The target was a bacterial inorganic diphosphatase.

Target sequence: MIAMPKPPPLHRLALRDADGAIRVVIEAIQGSRNKLKYDPELALMELHVVLPLGVSFPYDFGFIPSTLGEDGDPLDALVLMDESVPPGVVVPCRLVGVIEAEQKTKKGKTKRNDRFLLVASSSHRFRHCKDLVDIATDVIEEVERFFEFYNKQKGVEFRAIGRHGRQRAEALLRAGERKAR

Starting minibinder sequence: GEALEEFEEEVAEILEDFEELLKDIIKDAEEADDFDDKDLKKFLEDLADLSEVVVEELIRAFEEAAEQ

The predicted pose of the binder on its target:
Amino acid sequence: MIAMPKPPPLHRLALRDADGAIRVVIEAIQGSRNKLKYDPELALMELHVVLPLGVSFPYDFGFIPSTLGEDGDPLDALVLMDESVPPGVVVPCRLVGVIEAEQKTKKGKTKRNDRFLLVASSSHRFRHCKDLVDIATDVIEEVERFFEFYNKQKGVEFRAIGRHGRQRAEALLRAGERKAR
Amino acid sequence: GEALEEFEEEVAEILEDFEELLKDIIKDAEEADDFDDKDLKKFLEDLADLSEVVVEELIRAFEEAAEQ
Repeated sequence: MIAMPKPPPLHRLALRDADGAIRVVIEAIQGSRNKLKYDPELALMELHVVLPLGVSFPYDFGFIPSTLGEDGDPLDALVLMDESVPPGVVVPCRLVGVIEAEQKTKKGKTKRNDRFLLVASSSHRFRHCKDLVDIATDVIEEVERFFEFYNKQKGVEFRAIGRHGRQRAEALLRAGERKAR
Repeated sequence: GEALEEFEEEVAEILEDFEELLKDIIKDAEEADDFDDKDLKKFLEDLADLSEVVVEELIRAFEEAAEQ
């Protein structure tokens, strides 16, 4: 009898697939009030936050496996794609930029809380987006305003400090990958 | 010692990533049609952005080693 190998937990998936695409694990769906969070001990998505009535996620969000941010969680990702996928699905993506940001609790120290901007590799709608300049400014502003509101509800100040293209985003992504090793 | 070896390995990894990303920035510039002022500005901005991250990462690595 041959034992089947266990798949790695989602947060420890290799950051890149065989084609070099960046993996993102989806946790929040555009239009949803629900924020899910992957629990490594349960190996399942758990309902983490429900947004107030009338408030929903403006885009699809998740995390990049095998990375580590200053908050101790994997790096956060926004994924532009034609249609949302269920939470827990892994989406192969291309990196196009980053919203650099900081968060501060009333009692805590300031920590980086960047949002990496990616496009699903199989997207038809966004197939021409290669860098930050290709992303409508309104999209970026909507994301910044949403996270300012989202964090304020939790007593956390979120402050966008920069918007940068693919090259700086790649450098920051590799830094997060090194930290997770 | 152990702290010095870890520092040297971290620096090597940072510099390897820098080299690869620099080559990518150069490749992007080489692929531009009729390299103009906008292309030059993007190239210089990419270099500055990369350099800033590399310096920050080297400082972090040094500070971690010094906390031995």

All structures and outcomes here came from computation, and no affinity was measured.

The first design carried L21F, and its predicted affinity sank far below that of the parent sequence, the best binder so far. Leu21, on the binder's first helix, had rested against the target's Glu170, Ala171 and Arg174. With Phe there, no reliable binding pose emerged, suggesting that the ring was too bulky for this spot.

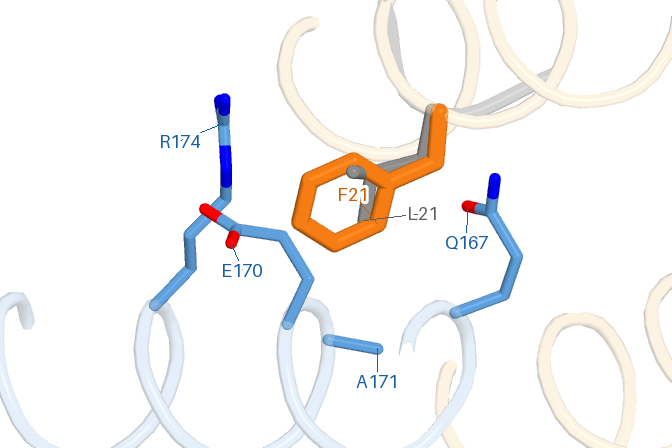
L21F overlaid on the parent's pose near target Gln167, Glu170, Ala171 and Arg174, with the old side chain gray, the new one orange and target residues blue. Each close-up shows one of several predicted models, with close polar atoms joined by dashes; only those that persist from model to model count as bonds in the text.

The D46S design outperformed the parent sequence in modelled binding and replaced it. On the binder's second helix, Asp46 had leaned on the target's Gln167, which Ser only grazed. Binder Leu21 also lost touch with target Arg174, and binder Lys42 lost a salt bridge to target Asp131. These losses did not explain the gain, though shedding a negative charge here may have helped.

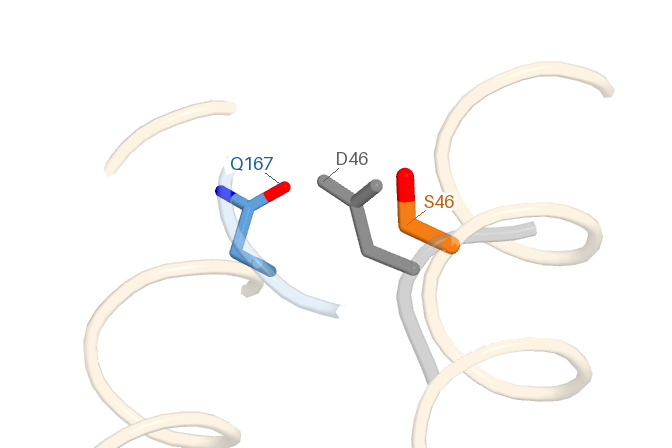
D46S beside target Gln167.

According to the prediction, V53T made the binder about as good at holding the target as before, so Val stayed. Val53, on the second helix, had nestled against the target's Arg168, Ala171 and Leu172. The similarly shaped Thr kept the latter two contacts and hydrogen-bonded to Arg168. The binder's Lys42 regained its salt bridge while its Ile14 left target Arg178, and the changes apparently evened out.

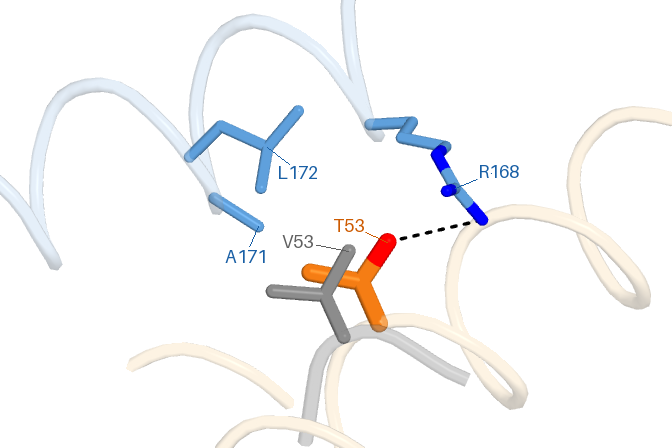
V53T among target Arg168, Ala171 and Leu172.

With I14T in place, predicted binding fell sharply. Ile14, on the binder's first helix, had lain against the target's Arg178 in the starting design, and the Thr version could not be placed with confidence. A smaller, polar residue may have covered the arginine's hydrocarbon stem poorly or weakened the binder's own core.

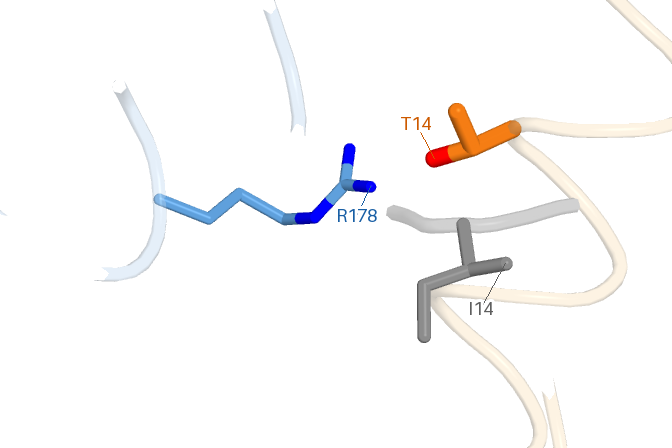
I14T overlaid on the parent's pose near target Arg178.

E52Y yielded a binder expected to grip the target far less firmly than the parent sequence. Glu52, on the second helix, had formed a salt bridge with the target's Arg168, whereas neutral Tyr merely lay against it. Binder Asp49 took up a salt bridge to that arginine but lost its backbone hydrogen bond to it, and binder Asp24 let go of target Arg166 and Gln167. New packing by the binder's Leu21 and Ser46 apparently could not offset the lost polar links.

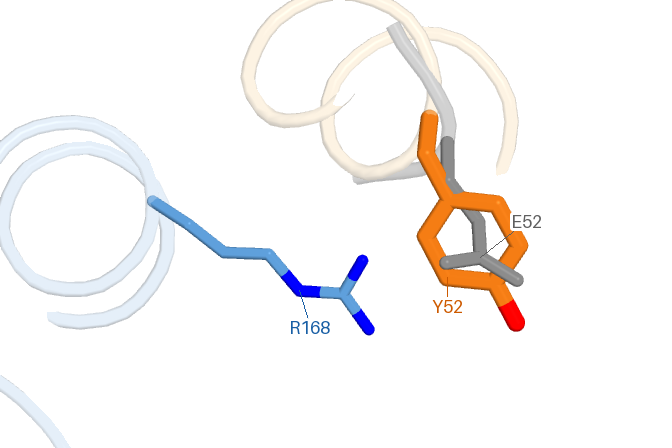
E52Y beside target Arg168.

The next swap, D17L, ranked far below the parent sequence in computed binding. From the first helix, Asp17 had formed salt bridges with both Arg174 and Arg178 of the target. Leu left the binder without a dependable pose, probably because a hydrocarbon side chain could not pair with either positive charge.

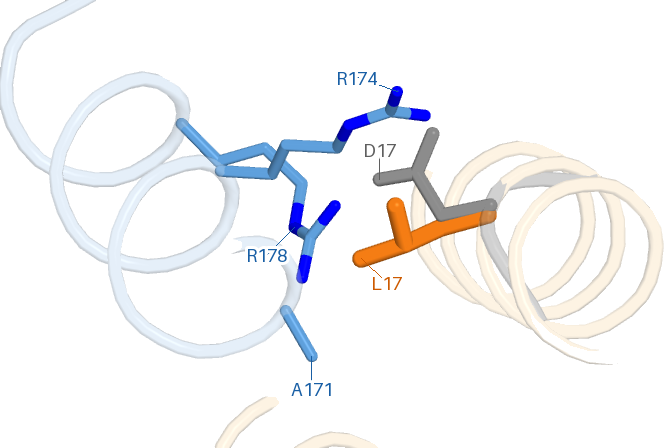
D17L overlaid on the parent's pose near target Ala171, Arg174 and Arg178.

The I25N design's predicted affinity dropped well beneath that of the parent sequence. Both Ile and Asn at this first-helix position touched the target's Gln167. Binder Leu50 now reached Gln167 too, but binder Asp24 lost its hydrogen bond to it. A polar amide may have disturbed the packing around that glutamine, although the contact changes were modest for so large a drop.

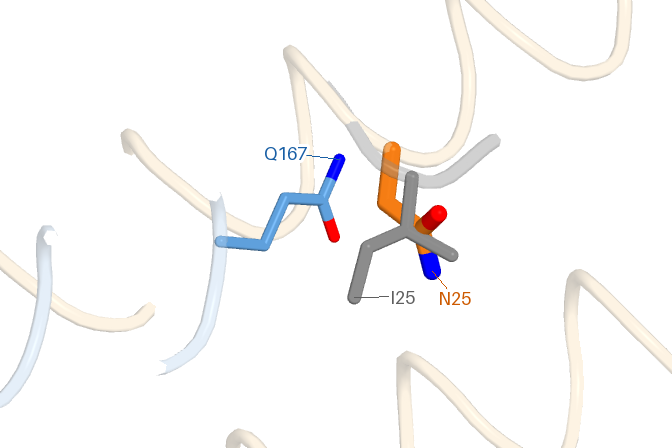
I25N beside target Gln167.

In modelled binding, the L21I design surpassed the parent sequence and became the new parent, retaining D46S. Leu21 had been touching the target's Glu170 and Ala171, and Ile kept both while adding Gln167. Branching closer to the backbone seemed to fit this stretch of target helix better, without the bulk of Phe.

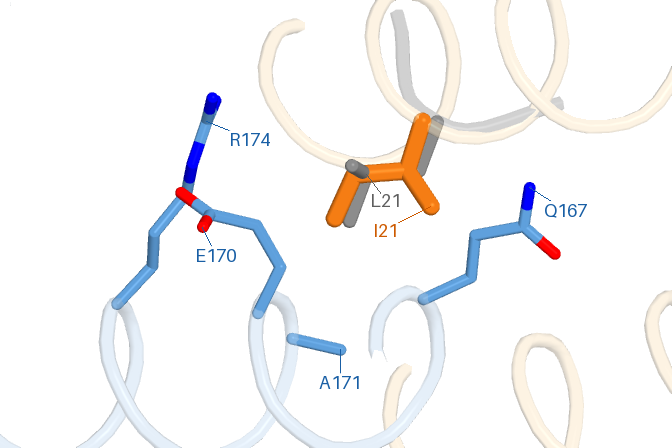
L21I near target Gln167, Glu170, Ala171 and Arg174.

By the prediction, A48K left the binder's hold on the target about the same, and it was not kept. Neither Ala nor Lys at this second-helix position made lasting contact with the target, so the added charge presumably had little to act on.

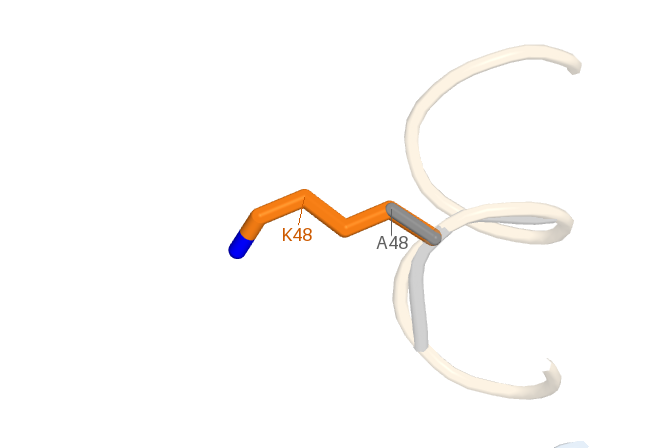
A48K, with no target residue close enough to show.

With D49G in place, computed binding declined steeply. Asp49, on the second helix, had hydrogen-bonded to His164 on a target strand, and had both packed against target Arg168 and shared a backbone hydrogen bond with it. The Gly design had no trustworthy pose. Removing the side chain probably cost an anchor, and glycine's flexibility may also have loosened the helix.

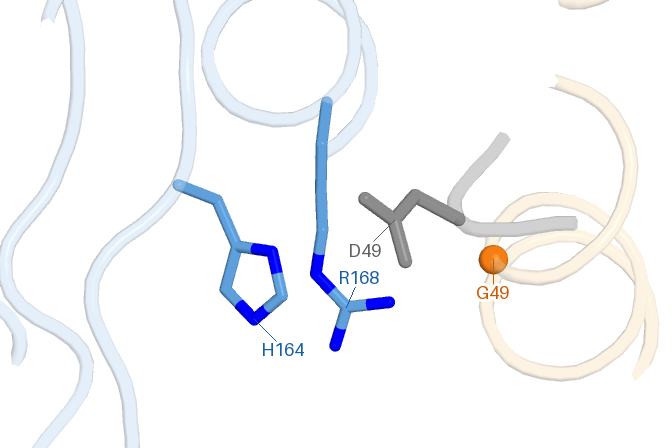
D49G overlaid on the parent's pose near target His164 and Arg168.

R60K gave a binder predicted to grip about as firmly as the parent sequence, which stayed unchanged. Arg60, on the second helix, had sat near the like charge of the target's Arg178, while Lys just brushed target Glu70. Neither arrangement seemed to matter much.

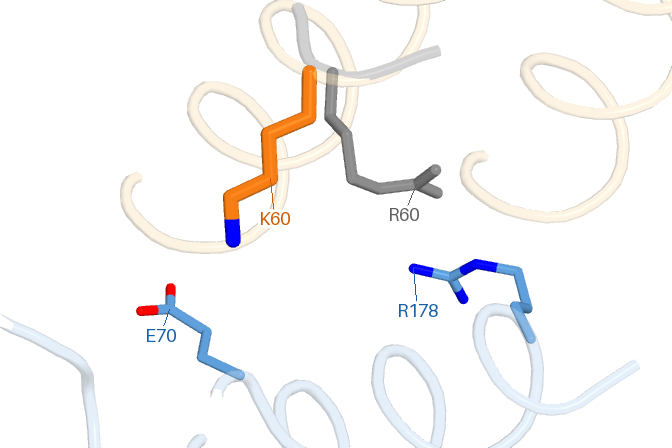
R60K near target Glu70 and Arg178.

The swap V54T placed far behind the parent sequence in modelled binding. Val54, on the second helix, had no consistent target contact, yet the Thr design settled into no convincing pose. Interface contacts did not account for this, but a hydroxyl may have upset hydrophobic packing between the binder's helices.

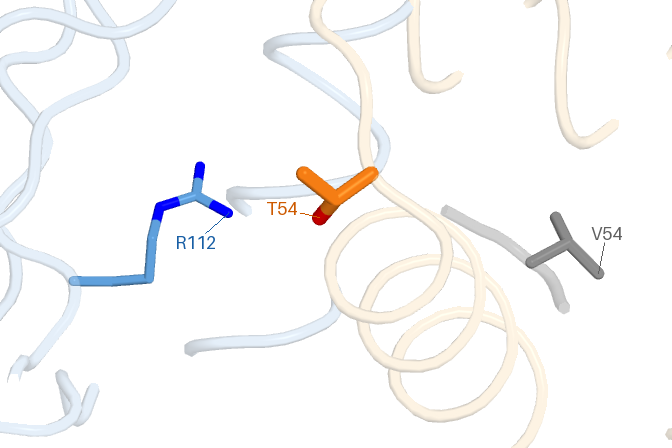
V54T overlaid on the parent's pose near target Arg112.

The V55I design's predicted affinity stayed roughly level with the parent sequence, and Val was retained. Neither residue at this second-helix position engaged the target steadily, and the extra carbon preserved the side chain's hydrophobic character.

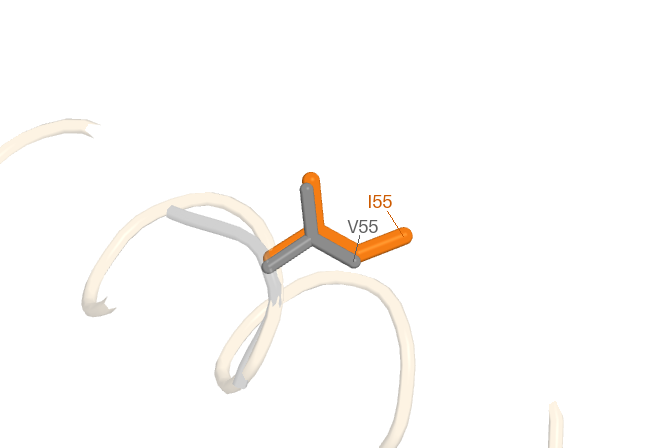
V55I, with no target residue close enough to show.

The D24E design underperformed the parent sequence in computed binding. Asp24, on the first helix, had combined a salt bridge to the target's Arg166 with a hydrogen bond to its Gln167. Glu kept only the salt bridge, suggesting that the shorter acid had the right reach to serve both partners.

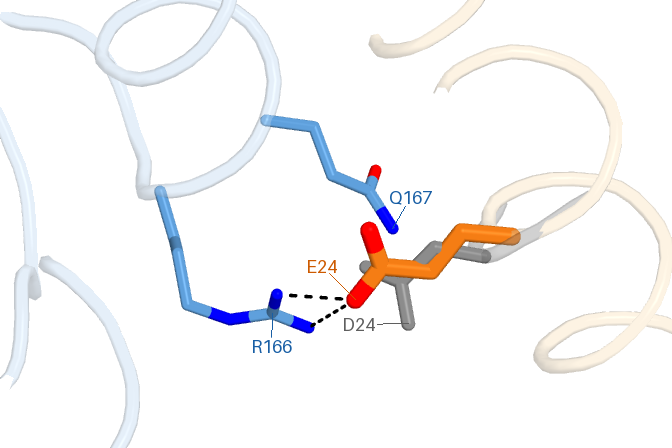
D24E beside target Arg166 and Gln167.

According to the prediction, S46N made the binder no better or worse at holding the target, so Ser remained. Ser46 had only skimmed the target's Gln167, and Asn hydrogen-bonded to it without evident benefit. Since Asn resembles the original Asp in size, the result fitted the idea that losing the charge had mattered more than shrinking the side chain.

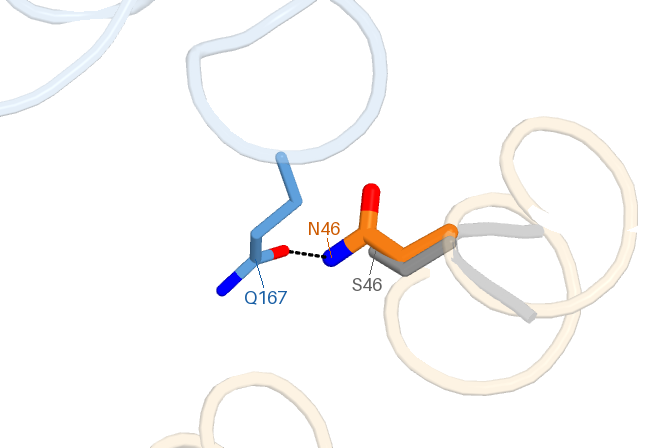
S46N beside target Gln167.

With E20D in place, predicted binding held about steady, and the swap was not adopted. Glu and Asp at this first-helix position both formed a salt bridge with the target's Arg174, which suggested that either length would do.

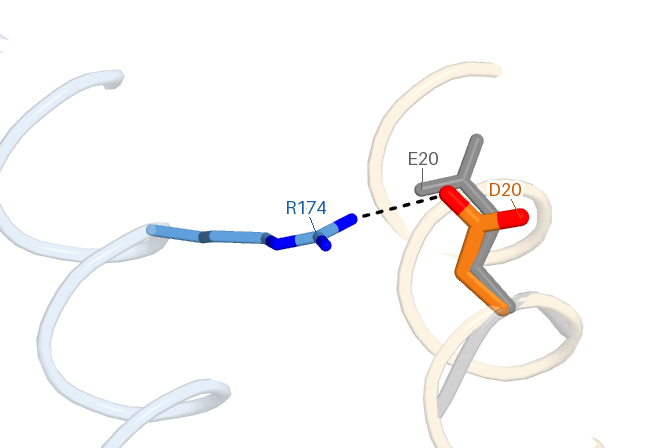
E20D beside target Arg174.

The best design overall combined D46S and L21I. It had a confidently modelled interface and was predicted to bind far better than the starting design.

Final sequence: GEALEEFEEEVAEILEDFEEILKDIIKDAEEADDFDDKDLKKFLESLADLSEVVVEELIRAFEEAAEQ

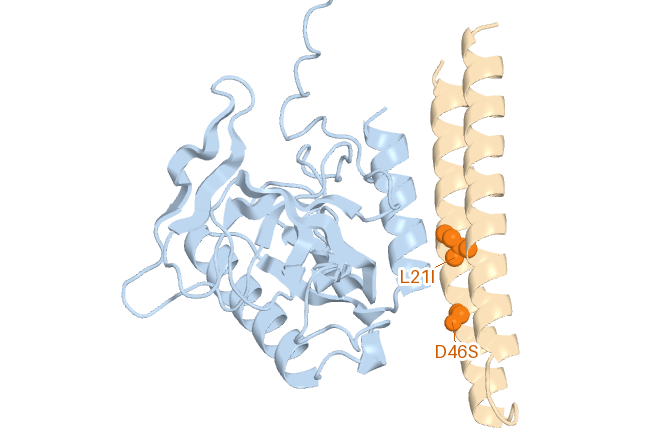
The final complex, with the target pale blue, the binder pale orange and the side chains changed by L21I and D46S as orange spheres.

The predictions favored a binder that laid two helices along the target's arginine-rich helix, from Arg166 to Arg178, and met its charges with acids. Binder Asp17 paired with target Arg174 and Arg178, Asp24 with Arg166 and Gln167, Asp49 with His164 and Arg168, and Glu52 with Arg168. Length mattered at binder position 24, whereas position 20 accepted either acid. The binder's Glu13, Asp28 and Glu57 added salt bridges to target Arg181, Arg166 and Arg178, respectively, but were never varied.

Among these charges, the predictions favored compact, branched side chains on the binder: Ile at 14, 21 and 25, and Val or Thr at 53, over target Ala171 and Leu172. Binder position 46 did best with neutral Ser or Asn, while 48, 55 and 60 tolerated the swaps tried. The changes to avoid, by these predictions, were removing the acids at 17, 49 or 52, lengthening Asp24, putting an aromatic ring at 21, and introducing polar residues at 14, 25 or 54, even though the last made no steady contact with the target.